User: The target is acyl-CoA dehydrogenase from a Myxococcales bacterium: MSSEHDISPLARRCERLADDLLIIASESPALDAPPQVVALYGKLREAVAERTGEAPLFAVPRFGAGGGGTYGELALFAGQLAEVSATHAPG

The starting nanobody, numbered sequentially: QVQLVESGGGLVQAGASLRLSCAASGSSFSIESYRMGWYRQAPGKQRELVAAIAFYTGIINYADSVKGRFTISRDRAKNMVYLQMNSLKPEDTAVYYCNFKLRRGGYTDNSWGQGTQVTVSS

Co-folded model of the target and the binder:
Amino acid sequence: MSSEHDISPLARRCERLADDLLIIASESPALDAPPQVVALYGKLREAVAERTGEAPLFAVPRFGAGGGGTYGELALFAGQLAEVSATHAPG
Amino acid sequence: QVQLVESGGGLVQAGASLRLSCAASGSSFSIESYRMGWYRQAPGKQRELVAAIAFYTGIINYADSVKGRFTISRDRAKNMVYLQMNSLKPEDTAVYYCNFKLRRGGYTDNSWGQGTQVTVSS
Repeated sequence: MSSEHDISPLARRCERLADDLLIIASESPALDAPPQVVALYGKLREAVAERTGEAPLFAVPRFGAGGGGTYGELALFAGQLAEVSATHAPG
Repeated sequence: QVQLVESGGGLVQAGASLRLSCAASGSSFSIESYRMGWYRQAPGKQRELVAAIAFYTGIINYADSVKGRFTISRDRAKNMVYLQMNSLKPEDTAVYYCNFKLRRGGYTDNSWGQGTQVTVSS
């Protein structure tokens, strides 16, 4: 199926989000992310859950409709999301 | 090694506009996540974020003091960012520094420009 260099497009999108958020969080880890950034995280989490089910995502939270997270939190969880997507991504 | 070239500063009256430009050069970052933006420092104050834009997602951060007046944009092909500064106020007077942040190896590297003076007279 995949070598470690053949990650899915979904996993790559998760990695790019995580890296962008980590750059922001390096300065502003406690700053609340605006709703559109939280929504971007949520859309990718939903896409991963559709492929993997919820079990591999037990430590990767959903943020509620009006709920949010800091850039530090989103960066951490986007990184975890990328790892789940890469290990459960048959293509 | 990322090198940054800033331009566009100057002296203007309150209410005027300026546009700052910053070009990043260096080939090793073209496939990495990076963020470009502008920080400013007035005499006796700490350097503060003005505006920055993340490369792949387009996530933009503005300081509250500039929201609605300043607009950051990028030219991804040229690795350039622009800061359109409208409705300038005397409190915007500062040296403006271009900043390039690159994610690699689990941590973030910073590169800084030499700065361009913006002075807003009343």

Expert: All structures and outcomes here are computed predictions, not measurements.

User: Can I order valine in place of the binder's Asn61 and tyrosine in place of Lys101 without losing binding?

Expert: No, predicted binding drops sharply. Asn61 in CDR2 hydrogen-bonds to target Tyr71, and Lys101 in CDR3 forms a salt bridge with target Glu27. Valine cannot make that hydrogen bond, tyrosine lacks the charge, and no reliable pose emerges.

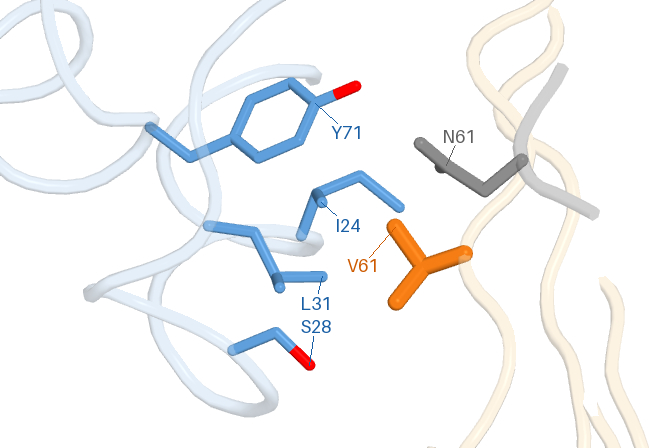
Valine replacing Asn61 near target Ile24, Ser28, Leu31 and Tyr71, with old side chains gray, new ones orange and target residues blue. These views use one predicted model apiece and draw its polar contacts as dashes; some don't hold up in repeat predictions, and the text doesn't count them.

User: Do valine in place of Ala54 and phenylalanine in place of Thr108 make a better or worse binder?

Expert: Worse, by prediction. Val54 adds target Ile24 to its Asp20 contact, and Phe108 settles against target Leu22, Ile23 and Ser26. Framework Tyr39 stops packing against target Glu27, but the contacts don't clearly explain the decline.

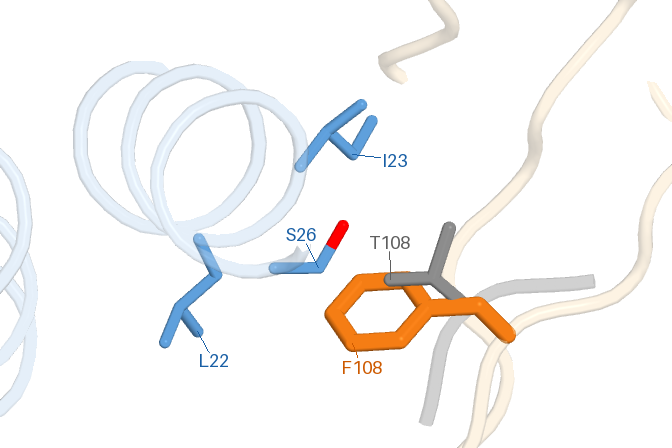
Phenylalanine replacing Thr108 near target Leu22, Ile23 and Ser26.

User: Is the binder worse with alanine in place of Ile59 and tryptophan in place of Lys101?

Expert: Yes, it is predicted to bind far worse, with no dependable pose. Alanine probably cannot reach target Ile24 and Val37 as Ile59 does, and tryptophan trades lysine's charge for bulk.

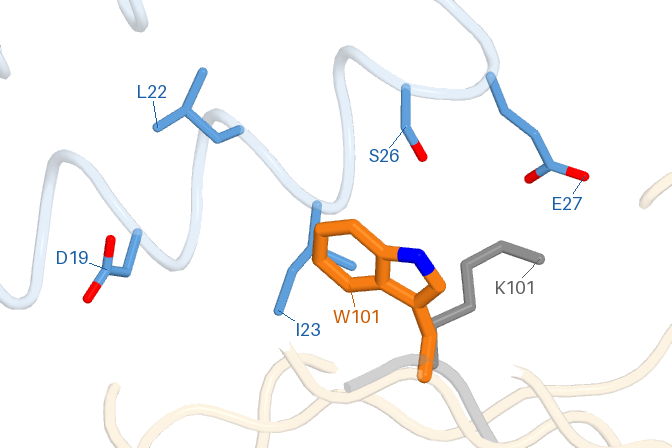
Tryptophan replacing Lys101, laid onto the earlier pose, near target Ile23 and Glu27.

User: True or false: phenylalanine in place of Ala54 and tyrosine in place of Thr57 would outperform the starting design.

Expert: True, the prediction improves, and this variant becomes the template, the design carried forward. In CDR2, Phe54 extends from target Asp20 onto Ile23 and Ile24. Tyr57 gives up threonine's hydrogen bonds to Asp20 but makes one to target Arg13's backbone, while lying against Arg13, Arg16, Leu17 and Leu40. Broader coverage of this helical surface plausibly outweighs the losses, which include Lys101's salt bridge.

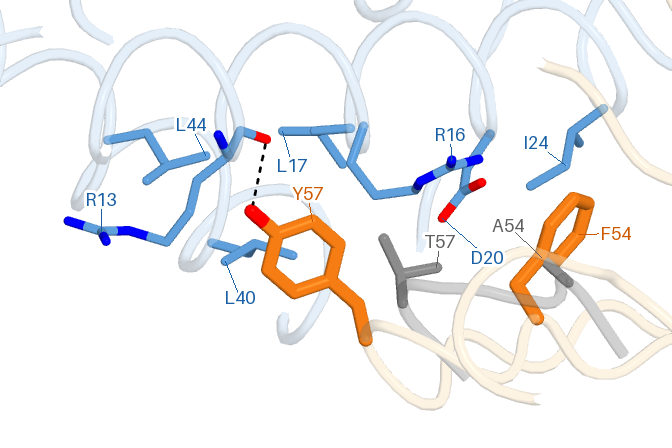
Tyrosine replacing Thr57 and phenylalanine replacing Ala54 near target Arg13, Leu17, Asp20 and Ile24.

User: Is binding lost with threonine in place of Arg103 and tyrosine in place of Arg104?

Expert: No, a gain is predicted, and this becomes the template. Thr103 keeps target Ile23 but loses arginine's salt bridge to Asp19, which Tyr104 only grazes. The backbone of binder Ile31 gains a hydrogen bond to target Arg16. Shedding two positive charges may help near that arginine.

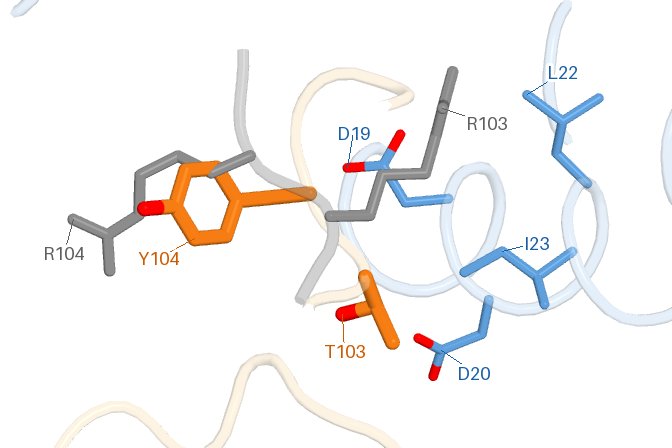
Threonine replacing Arg103 and tyrosine replacing Arg104 near target Asp19 and Ile23.

User: Can I safely order tyrosine in place of Ile31 and glutamate in place of Tyr56?

Expert: No, expected binding falls steeply. In CDR1, Tyr31 loses the backbone hydrogen bond to target Arg16. Glu56 forms a salt bridge with Arg16, but that may be a poor substitute for an aromatic ring lying against the arginine.

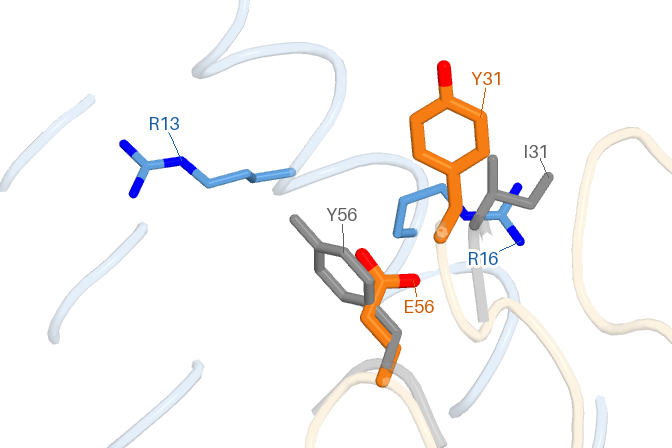
Glutamate replacing Tyr56 and tyrosine replacing Ile31 near target Arg13 and Arg16.

User: Better or worse with valine in place of Ile31 and threonine in place of Tyr104?

Expert: Neither; predicted binding stays comparable, and the template stands. Val31 only brushes target Arg16, so the backbone hydrogen bond seems dispensable. Thr104 skims target Asp19 just as tyrosine does.

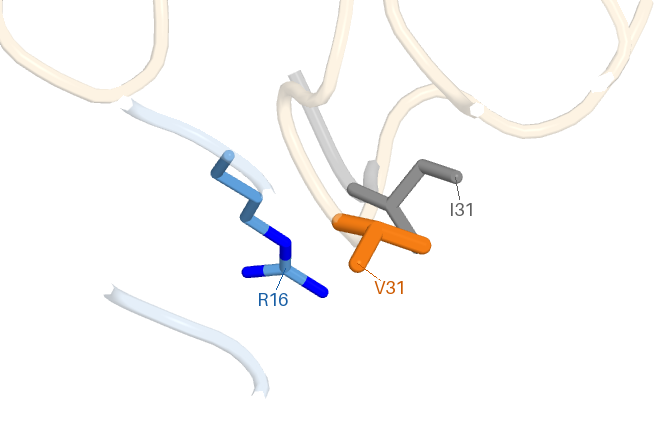
Valine replacing Ile31 near target Arg16.

User: Is the binder worse with tyrosine in place of both Phe54 and Ile59?

Expert: Yes, far worse in the prediction, which yields no credible pose. The template's residues rest on target Ile23, Ile24 and Val37, greasy surfaces that may not accommodate two hydroxyls and extra bulk.

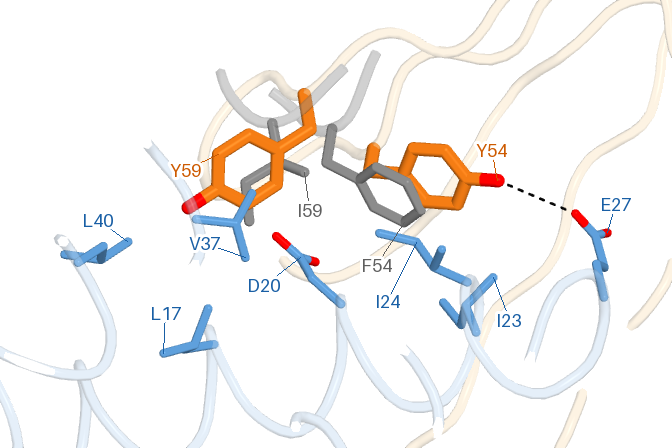
Tyrosines replacing Ile59 and Phe54 near target Ile23, Ile24 and Val37.

User: True or false: asparagine in place of Ser33 and tyrosine in place of Phe54 would beat the template.

Expert: False, it is predicted to fall far short. Tyr54 keeps phenylalanine's contacts, but Asn33 loses serine's hydrogen bond to target Arg16, and Ile31's goes too. Either that loosening or a poorly accommodated hydroxyl could be responsible.

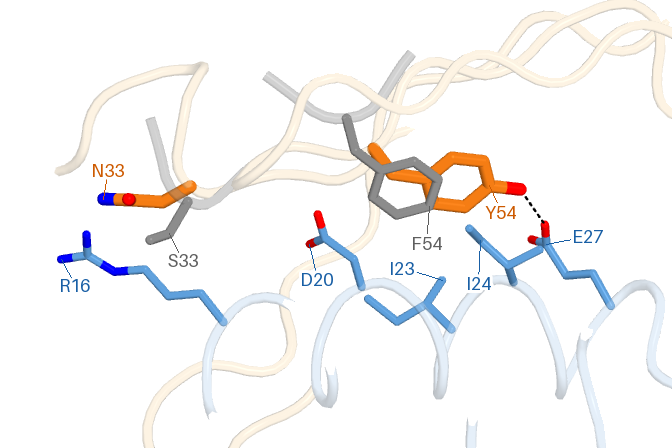
Tyrosine replacing Phe54 and asparagine replacing Ser33 near target Arg16, Asp20 and Ile24.

User: Is binding lost with asparagine in place of Tyr56 and arginine in place of Thr103?

Expert: Yes, modelled binding declines heavily. Arg103 restores the salt bridge to target Asp19, and Lys101 regains target Glu27, but Asn56 no longer rests on target Arg16. Again, salt bridges seem unable to compensate for losing that ring.

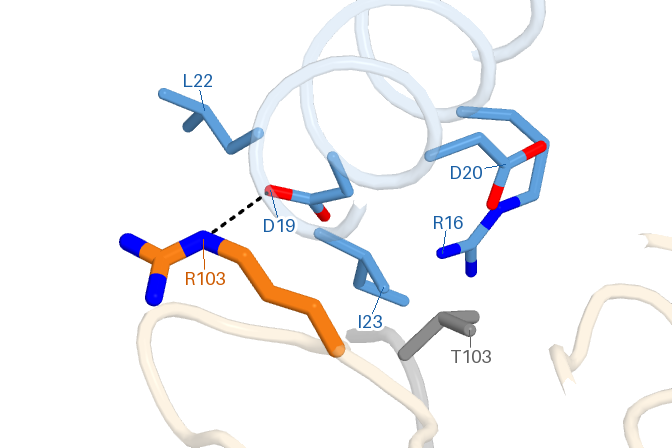
Arginine replacing Thr103 near target Arg16, Asp19 and Ile23.

User: Can I order arginine in place of Phe54 and tryptophan in place of Thr103 without sacrificing binding?

Expert: No, a large drop is predicted, and the pose is uncertain. Arginine brings charge to the hydrophobic patch at target Ile23 and Ile24, despite nearby Asp20, while tryptophan may crowd Ile23.

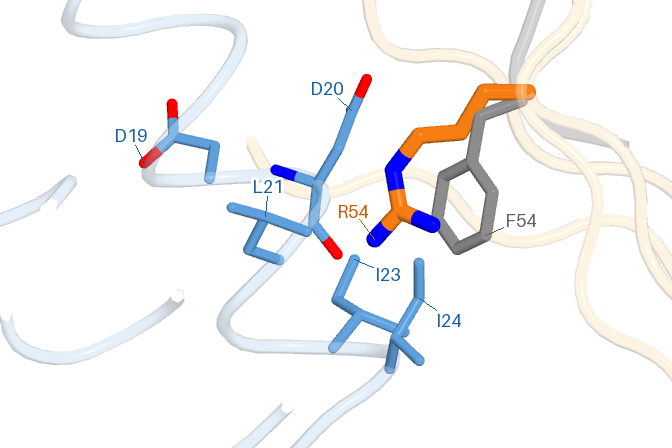
Arginine replacing Phe54, laid onto the earlier pose, near target Asp20, Ile23 and Ile24.

User: Do isoleucine in place of Phe54 and aspartate in place of Asn61 help or hurt?

Expert: They hurt predicted binding badly, leaving no trustworthy pose. Branched isoleucine may not reproduce the flat ring's fit, and aspartate puts a charge where Asn61 lightly touches target Ile24 and Leu31.

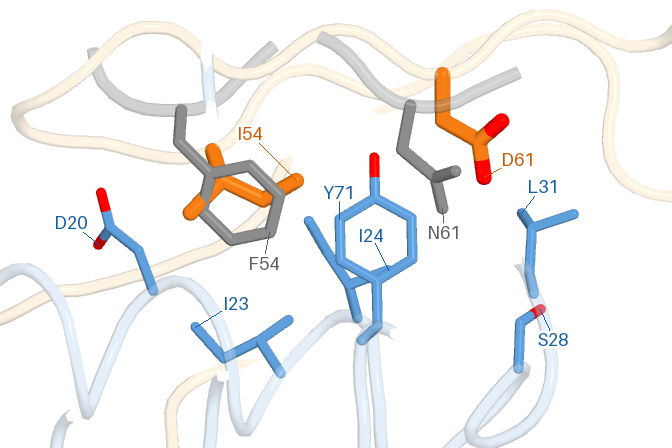
Isoleucine replacing Phe54 and aspartate replacing Asn61 near target Ile24, Leu31 and Tyr71.

User: Is the binder worse with serine in place of Ile31 and glycine in place of Tyr104?

Expert: No, it is expected to bind about the same, so the template stays. Ser31 keeps the backbone hydrogen bond to target Arg16, and Gly104 remains marginal at target Asp19. Neither original side chain appears essential here.

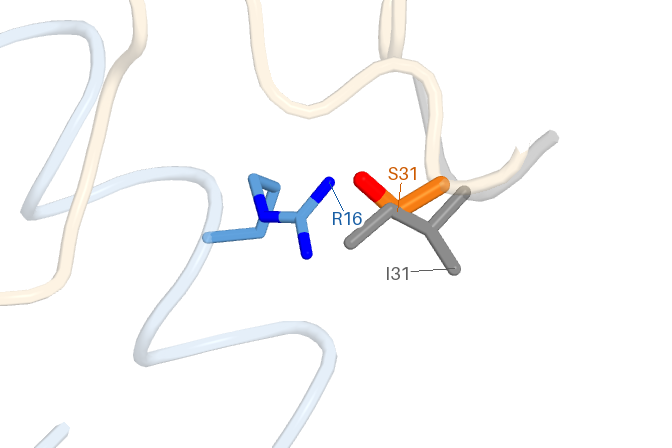
Serine replacing Ile31 near target Arg16.

User: True or false: glutamate in place of Ser33 and isoleucine in place of Phe54 would outperform the template.

Expert: False, the prediction is far poorer, without a convincing pose. Glutamate could in principle pair with serine's partner, target Arg16, but may be too long. Both Ile54 variants fare badly, which suggests the ring matters without isolating it.

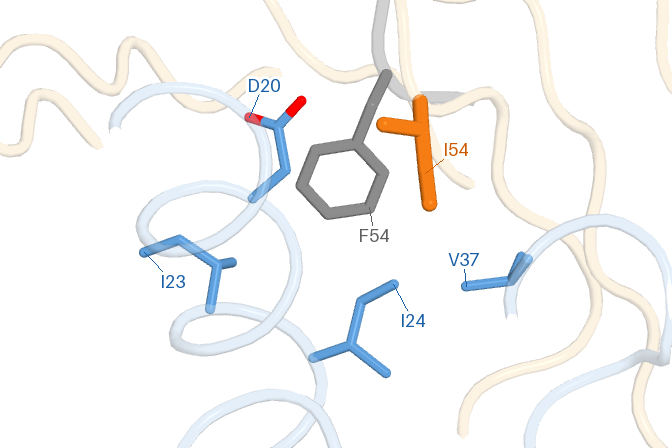
Isoleucine replacing Phe54 near target Asp20, Ile23 and Ile24.

User: Is binding lost with glutamine in place of Tyr56 and threonine in place of Tyr57?

Expert: Yes, predicted binding plunges, and no pose is reliable. The mutations remove both rings from target Arg16, and threonine is probably too short to reach target Arg13's backbone.

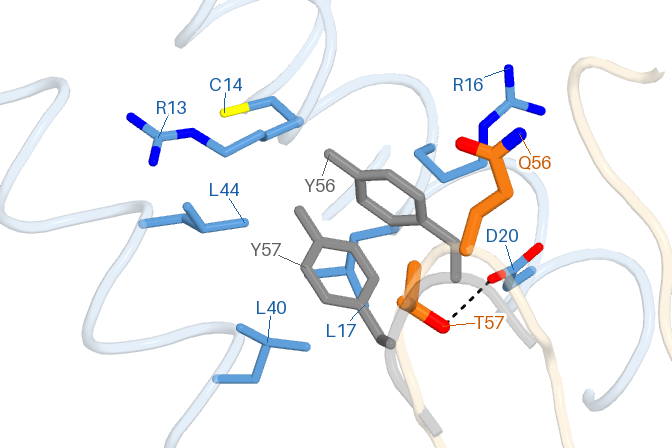
Threonine replacing Tyr57 and glutamine replacing Tyr56 near target Arg13, Arg16 and Leu17.

User: Can I order threonine in place of Ser33 and isoleucine in place of Leu102 and keep binding?

Expert: No, it is predicted to weaken. Ile102 loses a faint contact with target Ile23, and residues 33 and 31 both lose their hydrogen bonds to target Arg16. Threonine's extra methyl may disturb the loop.

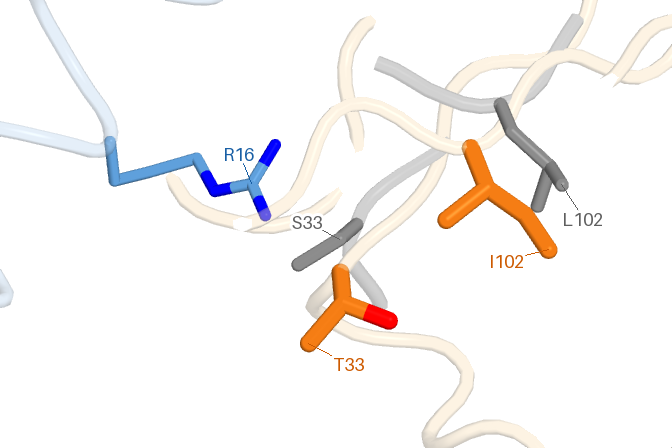
Threonine replacing Ser33 and isoleucine replacing Leu102 near target Arg16.

User: Better or worse with lysine in place of Tyr56 and tryptophan in place of Tyr104?

Expert: Much worse, as modelled. Lys56 pairs with target Asp20 but sits close to Arg16, which likely repels it. The pose shifts, Tyr57 loses its hydrogen bond to target Arg13, and Trp104 makes only glancing contacts.

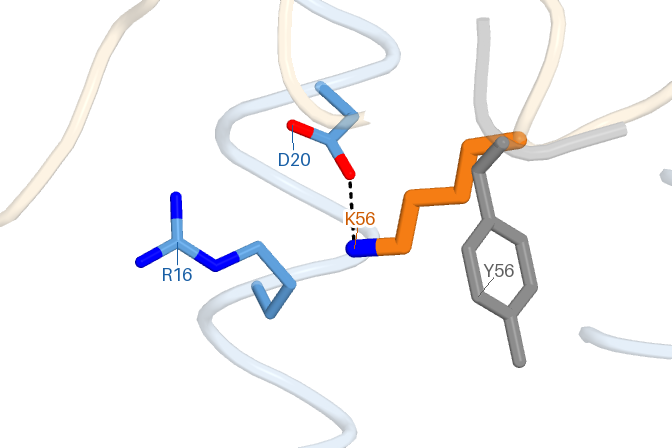
Lysine replacing Tyr56 near target Arg16 and Asp20, with the old binder laid onto the new pose.

User: Is the binder worse with phenylalanine in place of Ile59 and glutamate in place of Thr103?

Expert: Yes, predicted binding is far weaker, with the pose unresolved. Phenylalanine may be too large against target Val37, and glutamate brings negative charge near target Asp19 and Asp20.

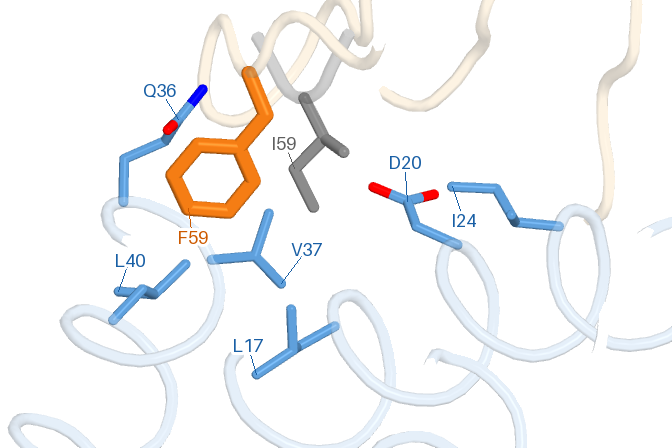
Phenylalanine replacing Ile59 near target Ile24, Val37 and Leu40.

User: True or false: serine in place of Phe29 and tyrosine in place of Ile31 would beat the template.

Expert: True, predicted binding improves, making this the template. Neither new residue holds a steady target contact, and position 31's backbone hydrogen bond goes. However, binder Glu32 now forms salt bridges with target Arg12 and Arg16, and Tyr104 packs against Arg16, suggesting that CDR1 rearranges. Tyr31 is tolerated here, which casts suspicion on Glu56 in their earlier pairing.

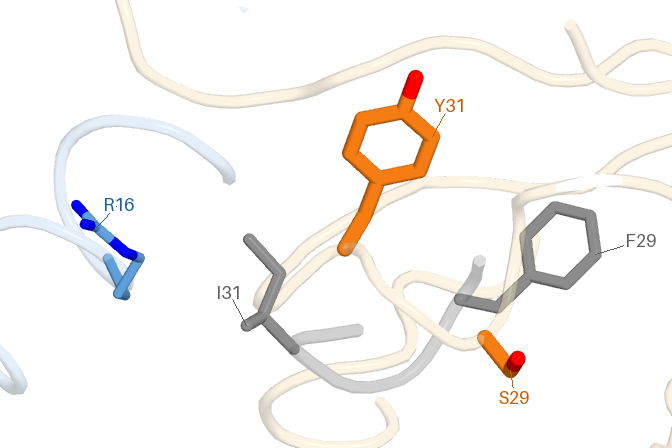
Tyrosine replacing Ile31 and serine replacing Phe29 near target Arg16.

User: Which design is best overall?

Expert: That last variant, with a confidently modelled interface and far better predicted binding than the start: QVQLVESGGGLVQAGASLRLSCAASGSSSSYESYRMGWYRQAPGKQRELVAAIFFYYGIINYADSVKGRFTISRDRAKNMVYLQMNSLKPEDTAVYYCNFKLTYGGYTDNSWGQGTQVTVSS

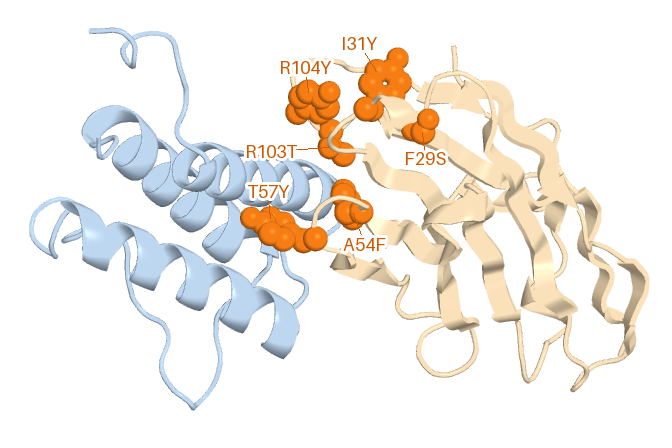
The final complex, target pale blue and binder pale orange, with side chains that differ from the start as orange spheres.

User: What does this target want from a binder?

Expert: The predictions favor an aromatic CDR2: Phe54 over target Asp20, Ile23 and Ile24, Tyr56 against target Arg13 and Arg16, and Tyr57 reaching target Leu17, Leu40 and Arg13's backbone. Beside them, medium-sized, hydrophobic Ile59 covers target Val37.

Around that core, they favor acidic Glu32 facing the target's arginines, Arg35 and Tyr39 holding target Glu27, and Lys101 and small, neutral Thr103 against target Ile23. Positions 31 and 104 accept varied side chains.

They disfavor replacing Phe54, losing the ring at 56, resizing 59 or enlarging Ser33, and extra salt bridges do not rescue variants that lose the ring at 56. Since every mutation comes paired, these single-position preferences remain inferences.